# Substitutions in a minibinder against a Bacteroidota SprT-like protein

Target, a SprT-like domain-containing protein (possibly a single domain of it): MTLLLQHSVIFKIVKPRKTKLGDFRAGLRGEKHQITVNGDLSPYSFLITTLHEFAHLITYESYGRKVAPHGEEWKHEYRKLLLPVVQSGHLPEDIEKVLMNSLIRVKAASCSDQHLHRVLLRYDVKSAPTPTLESLEKNSTFALNGKTFVKGKLRRTRFLCTDTETNRQYLVNALARVTEIKHGK

Starting binder, 64 residues: EEEEELEKLLFLAKDIFEIALRYMRYRPENGVSSEDAANVVRAIRAYIARLRFAARERRERERQ

Computed backbone of the complex, before any changes:
């Protein structure tokens, strides 16, 4: 679905992508800017993703490409959009608290923030019974993307996992949805 | 100039509100929590109300 808005931007609802929930692309040479958002987001994930992308739009209009995409300028614009929405009193308490904590600690409060992501999963109606990687015990075997891995140690936000066929090691997001392979009878 | 920035933010907030209304209706057949959808819409409406209030306060200060 494509929306033409009063602000000079094209907003598109797109088929779900695995690598990102939203995207901002600056318009060049008189073309309109474009924002895309995945079509399967929970209401709260939609809100956060949409404000995240509009913060990119505002930052681009003020500074062009002279600043980092998620630098201090973007963080400032994102806070200006997000804070009054969070303080409205209409969001669930757990979401409000985690967003306020992110805003106070000068972090990007995005859907990729692991703590925020964990809270947002509570409201995802497509939260399948498929476990996250972090919920498996260490040394568990799991399938992901057609490959079989052994779960290793946590490295910040990712687990070091070994491909059982190639013995190559990969860093896998702790919140990745995986298929546990149990060695039962 | 401050008034122009508030007016631009108000237009932006109205666009976000329209997006939210259509997003919550457009959803595939899987549906979405009506309570969660309403909460988001209300939060954006509250943002618009704050912008309108700020714009009115700005005008009143200019009359003094």
């Amino acid at each position: 679905m494509t929306l033409l808005l009063q602000h000079s931007v094209i907003f598109k609802i797109v088929k779900p992508r695995k690598t990102k929930l939203g995207d901002f692309r600056a318009g060049l040479r008189g073309e309109k800017h474009q924002i895309t958002v995945n079509g399967d987001l929970s209401p709260y994930s939609f809100l956060i993703t949409t404000l995240h992308e509009f913060a990119h739009l505002i930052t681009y209009e003020s500074y062009g490409r002279k600043v980092a995409p998620h630098g201090e300028e973007w963080k400032h614009e994102y806070r200006k959009l997000l804070l009054p929405v969070v303080q409205s009193g209409h969001l669930p308490e757990d979401i409000e608290k985690v967003l306020m904590n992110s805003l106070i600690r000068v972090k990007a409060a995005s859907c990729s923030d692991q703590h925020l992501h964990r809270v947002l999963l509570r409201y995802d109606v497509k939260s399948a019974p498929t476990p996250t990687l972090e919920s498996l015990e260490k040394n568990s075997t799991f399938a992901l993307n057609g490959k079989t891995f052994v779960k290793g140690k946590l490295r910040r936000t990712r687990f070091l996992c070994t491909d059982t066929e190639t013995n190559r090691q990969y860093l896998v997001n702790a919140l990745a949805r995986v298929t546990e392979i149990k060695h039962g009878k | 100039e401050e008034e122009e920035e508030l007016e631009k933010l108000l237009f932006l907030a109205k666009d976000i509100f329209e997006i939210a209304l259509r997003y919550m209706r457009y959803r595939p057949e899987n549906g979405v929590s009506s309570e969660d959808a309403a909460n988001v819409v209300r939060a954006i409406r509250a943002y618009i109300a704050r912008l309108r209030f700020a714009a009115r306060e700005r005008r009143e200060r200019e009359r003094q």

The binder set two helices against a largely hydrophobic surface. Helix 1 lay across target L5, F11, F46 and F54 and reached the loop at N38 to L41. Helix 2 covered target P43, Y44 and L47 and ran on toward H90 and P84.

All structures and outcomes here were computed predictions, with nothing measured in a lab. Each variant was made from the best design so far, called the parent.

## Both helices and the connecting loop

With D15R and V40A in place, the binder was predicted to fall far short of the parent. D15 had hydrogen-bonded to the backbone of target Q6 and H7, and V40 had packed against target P43, Y44 and L47. No reliable pose emerged, so charge reversal and lost bulk both remained suspects.

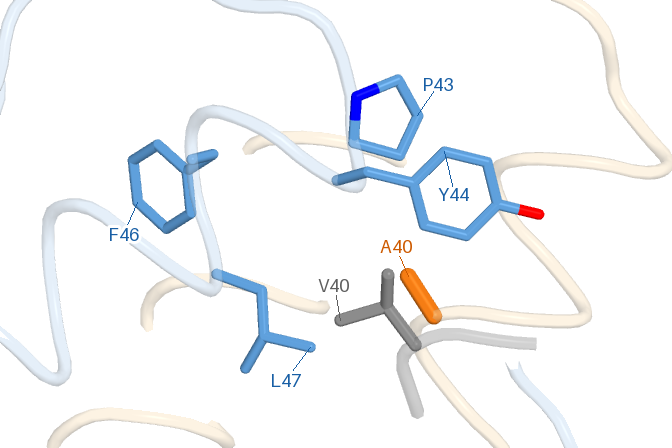
V40A beside target P43, Y44, F46 and L47, with the old side chain gray, the new one orange and target residues blue. In every panel, a dashed line is a polar contact in that particular model; only those that persist from model to model count as bonds in the text.

The modelled interface after R27K and N39V was plausibly much less stable. R27 had hydrogen-bonded to the target backbone at G39, D40 and L41, whereas lysine found no lasting partner. V39 packed on target Y44 and L91 but lacked asparagine's hydrogen bond to Y44. Either polar loss could have mattered.

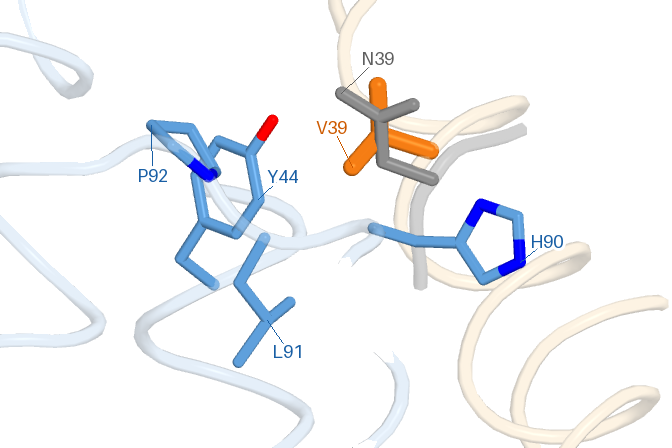
N39V with target Y44, H90, L91 and P92.

As for R42A with Y47K, predicted binding ended up far worse. R42 had rested on target H90 and Y47 on target P84. The variant could not be placed with confidence, leaving it unclear whether the shortened arginine or the missing ring cost more.

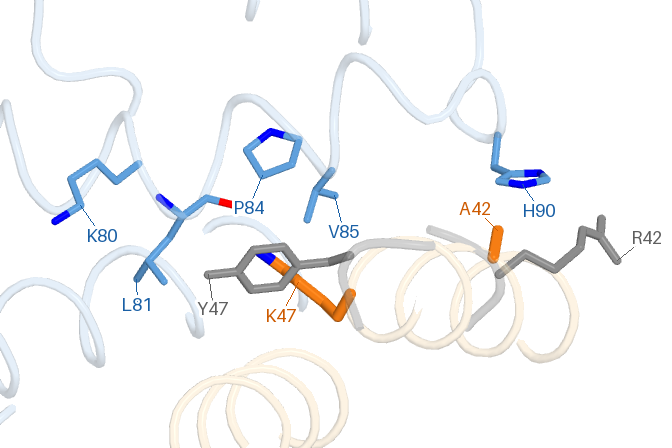
Y47K and R42A laid onto the parent's pose, near target P84, V85 and H90.

The computed binding call for M24E with V32E was a loss. Both original residues had packed on target P43, and M24 also on target F46. Neither glutamate held a contact, probably because carboxylates are poor partners for these nonpolar rings.

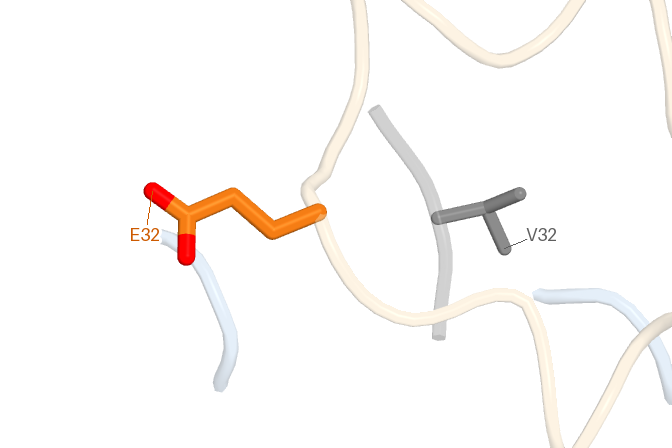
V32E with the old binder laid onto the new pose and no target residue close enough to draw.

## Around target F54, K80 and L47

In the L12Y and M24I variant, the predicted interaction was preserved, and the parent stayed. L12 had packed on target F54, I58 and L81. Tyrosine kept F54, reached target S8, V9, H33 and L57, and hydrogen-bonded to target E61. I24 kept target F46 but lost P43. A broader footprint thus brought no net benefit, though the substitutions may have offset each other.

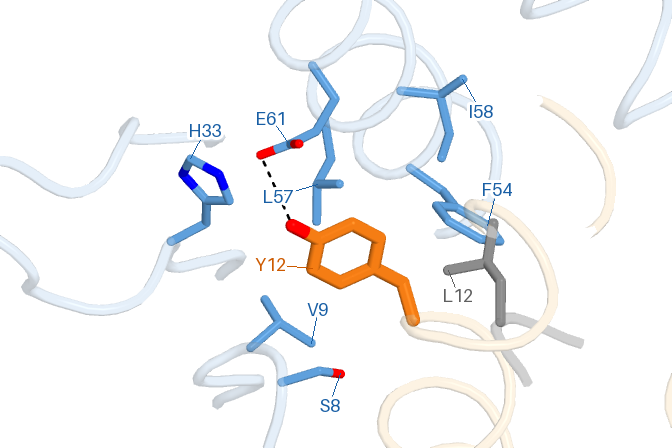
L12Y among target S8, V9, H33, F54, L57, I58 and E61.

Carrying E5D and R50V, the binder was predicted to underperform the parent badly. E5 had formed a salt bridge with target K80, and R50 had lain against target P84. Both replacements have less reach, but with no dependable pose that explanation stayed a guess.

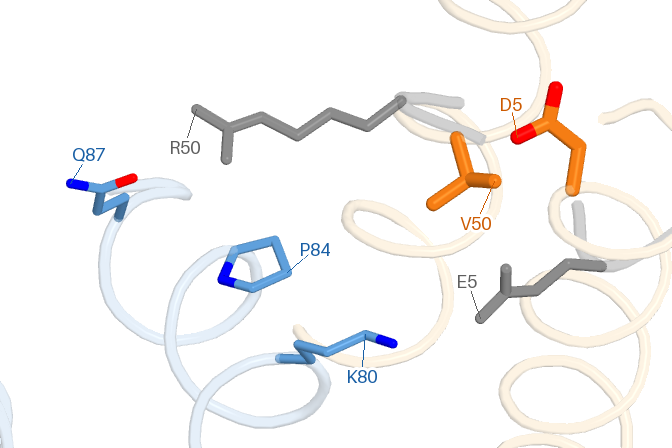
R50V and E5D laid onto the parent's pose, near target K80, P84 and Q87.

After V40A alone, the modelled interface looked much less stable. Alanine still touched target P43 and Y44 but no longer reached L47. The binder shifted, and its D15 lost the backbone bond to target Q6. Valine's two extra methyl groups apparently helped seat the whole binder, and their removal could by itself account for the result with D15R.

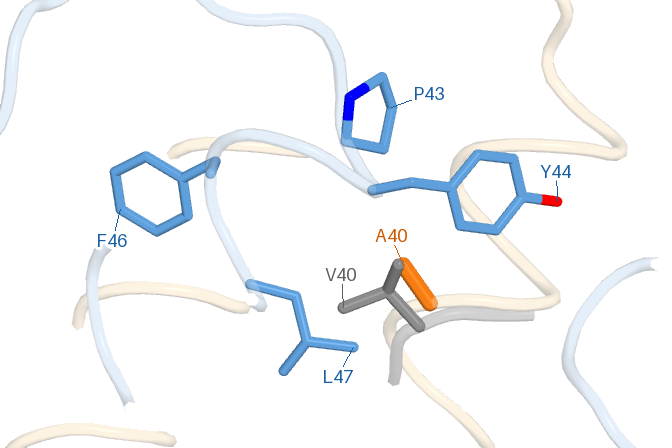
V40A with target P43, Y44, F46 and L47.

With N39E and I44R, the binder came out far worse in predicted binding and had no convincing pose. N39 had hydrogen-bonded to target Y44, while I44 had packed on target L47. A charge beside that leucine seemed a likely liability, although it was not tested separately.

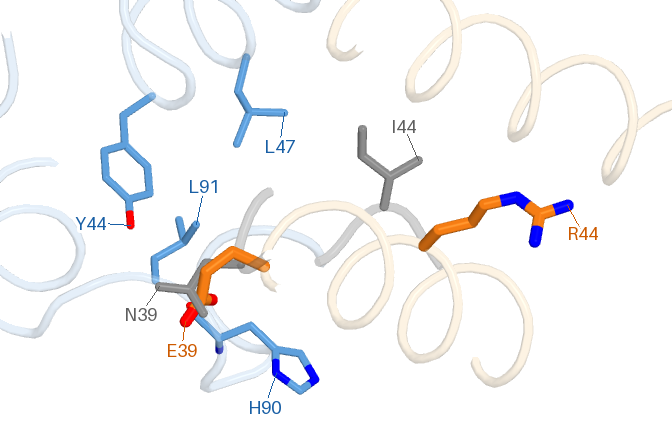
N39E and I44R laid onto the parent's pose, near target Y44, L47, H90 and L91.

## Helix 2 near target L91 and the face of helix 1

The computed call for A43V was a loss of binding. Alanine had only grazed target V85, S88, H90 and L91, and valine packed against them all. However, binder D15 lost target Q6 and binder A20 lost target F46. The larger side chain may have wedged the binder away from its other contacts.

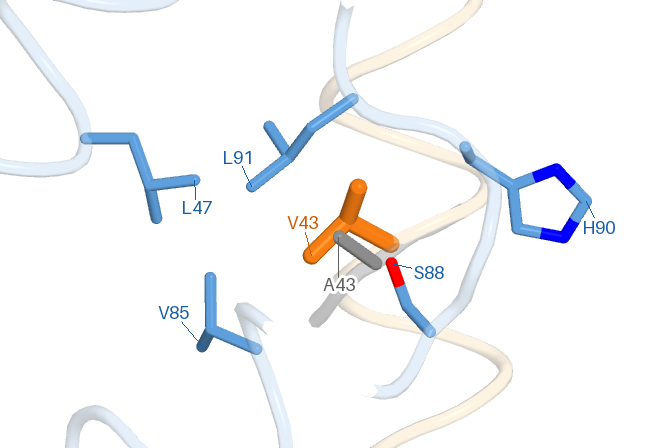
A43V with target L47, V85, S88, H90 and L91.

In the A20T variant, the modelled interaction held about level, and the parent was retained. Threonine packed on target F46 as alanine had, although binder M24 lost its hold on that ring and binder Y23 lost its bond to target N38. There seemed to be room for a slightly larger residue, but no reward.

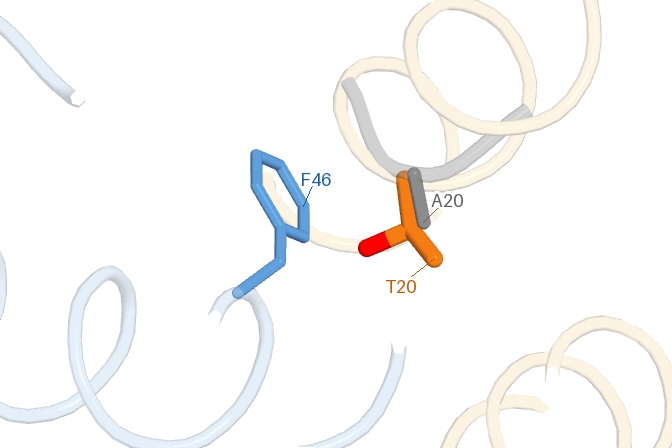
A20T against target F46.

With I19F in place, the binder was expected to trail the parent by a wide margin. Isoleucine had nestled among target L5, F11, F46 and F54. Phenylalanine met target M1 and L3 instead, the pose moved, and the salt bridge from binder E5 to target K80 broke. The rigid ring probably did not fit the hollow that isoleucine had filled.

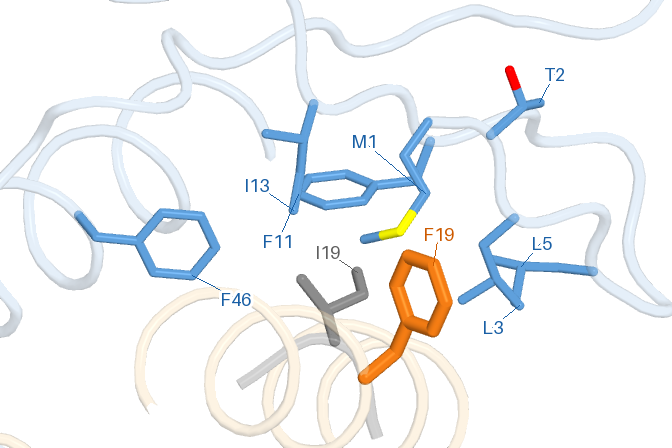
I19F with target M1, L3, L5, F11 and F46.

The predicted interface after M24E and V40A was plausibly far less stable, with no trustworthy pose. Both substitutions trimmed or charged the nonpolar cover over target P43. Since V40A alone had been very costly, this said little about M24E.

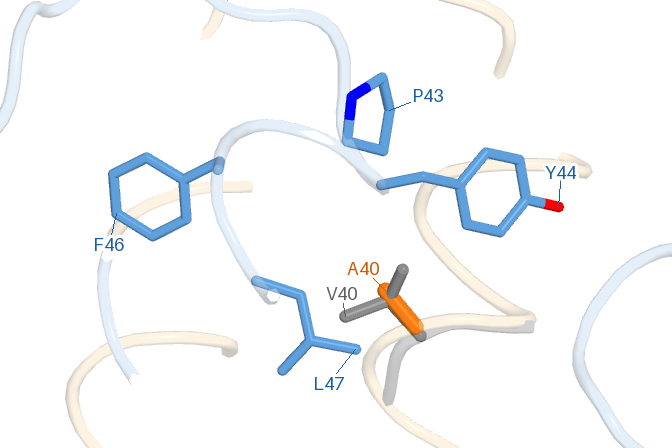
V40A near target P43, Y44, F46 and L47.

As for A43Q, the binder was predicted to bind far worse, and its placement was uncertain. Glutamine is long and polar, and alanine had already been brushing target V85, S88, H90 and L91. Together with A43V, this suggested a space too tight for larger residues.

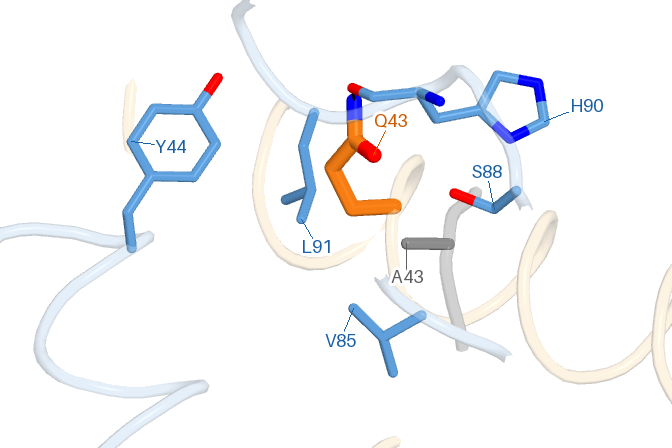
A43Q with target Y44, V85, S88, H90 and L91.

The computed verdict on R22K with Y23V was a large loss, again without a credible pose. R22 had leaned on target L3. Y23 had packed on target I13, G39 and F46 while hydrogen-bonding to the backbone of target N38 and L41. Valine has neither that reach nor a hydroxyl, making it the likelier cause, though R22K was not ruled out.

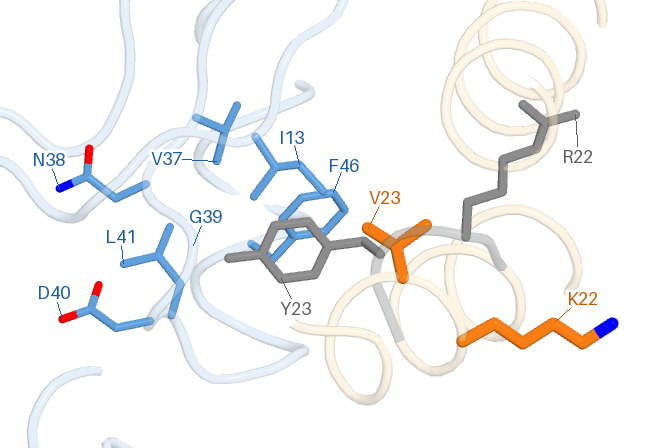
Y23V and R22K near target I13, N38, G39, L41 and F46.

In the R22E and N30T variant, the predicted interaction was weakened. E22 kept target L3 and added M1, while T30 skimmed target V125 and K126, where asparagine had made no lasting contact. Binder Y23 lost target N38 and G39, and binder A20 lost target F46. Those losses may have outweighed the peripheral gains.

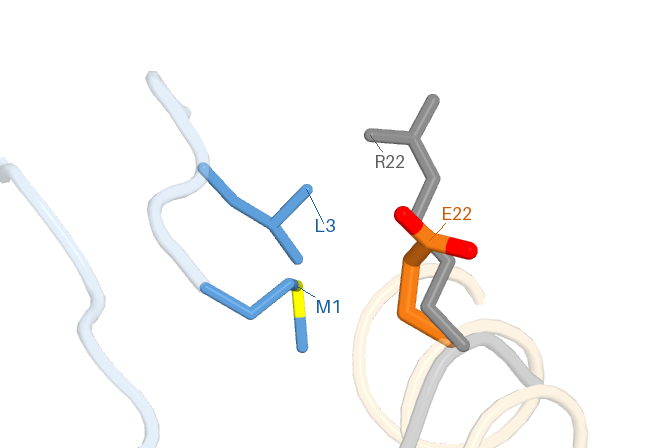
R22E with target M1 and L3.

## Helix 2 along target L81 to L91

With P28K and Y47M, the binder was predicted to outperform the parent, and it became the new parent. Y47 had packed only on target P84, whereas methionine also reached L81 and V85, a nonpolar patch suited to its flexible chain. Position 28 made no consistent contact before or after, but removing proline could have changed the end of helix 1, so the credit could not be divided.

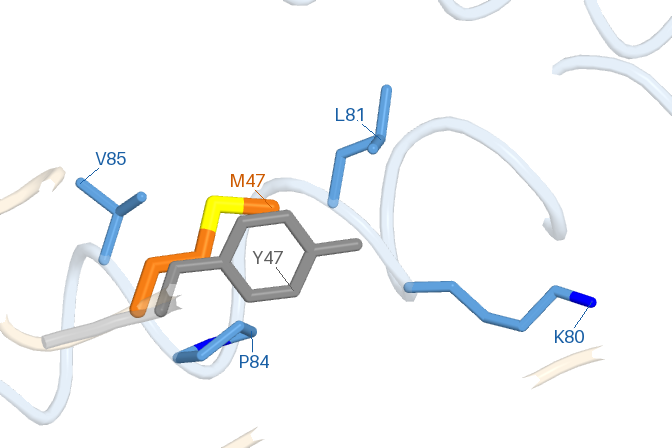
Y47M with target K80, L81, P84 and V85.

After M47W, the modelled interface was plausibly more stable, and this substitution was carried forward too. Tryptophan packed on the same target L81, P84 and V85, while binder A46 lost target S88. The contacts alone did not explain the gain, but the broad indole may have covered the patch more fully.

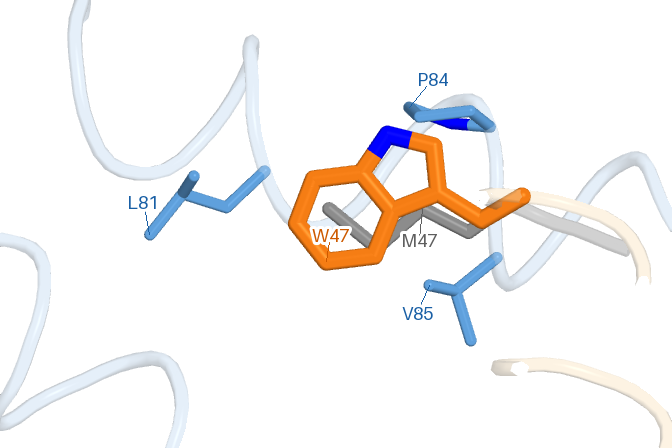
M47W against target L81, P84 and V85.

As for A37G with A43G, predicted binding ended up about the same, and neither was kept. Position 37 still only brushed target P43. G43 gave up the packing on target L91 that alanine had in this parent, and only grazed V85, S88 and H90. Shrinking position 43 appeared easier to accommodate than enlarging it, at least in this pairing.

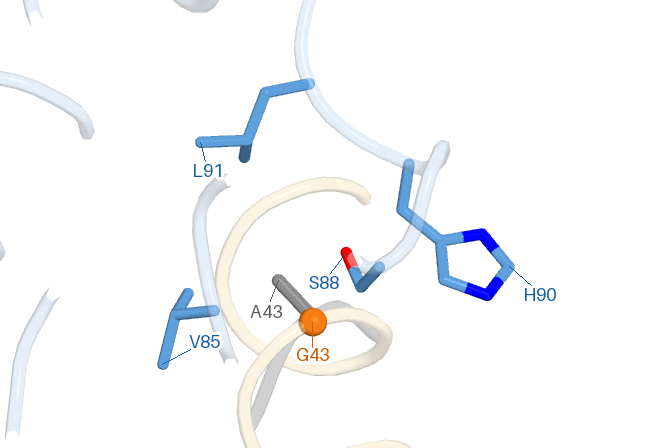
A43G with target V85, S88, H90 and L91.

## What the target wants from a binder

The best design differed from the start by P28K and Y47W, had better predicted binding, and was modelled with a confident interface.

Final binder: EEEEELEKLLFLAKDIFEIALRYMRYRKENGVSSEDAANVVRAIRAWIARLRFAARERRERERQ

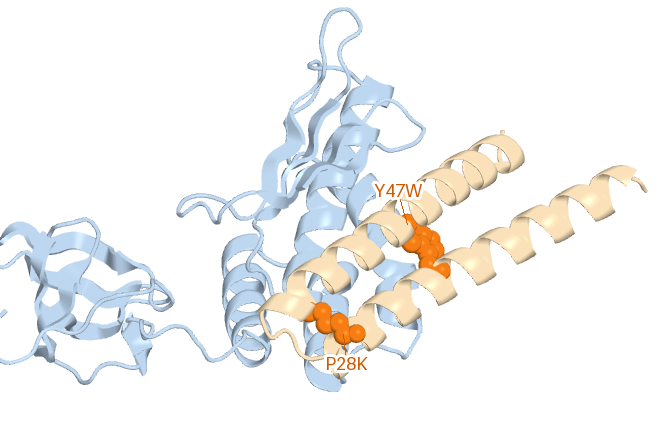
The final complex, with the target pale blue, the binder pale orange and the changed side chains as orange spheres.

The predictions favored a closely fitted hydrophobic core. Single substitutions supported isoleucine at binder position 19 among target L5, F11, F46 and F54, valine at 40 reaching target L47, a small residue at 43, and tryptophan at 47 over target L81, P84 and V85. Position 20 accepted alanine or threonine.

Paired substitutions gave less certain support for nonpolar side chains at binder 24, 32 and 44, and for keeping the polar contacts: Y23 and R27 to the target's N38 to L41 loop, N39 to target Y44, and E5 to target K80.

The changes to avoid, by these predictions, were phenylalanine at 19, alanine at 40, added bulk at 43, and probably new charges against target P43, F46 or L47. Extra local contacts did not pay when they appeared to unseat the rest of the binder.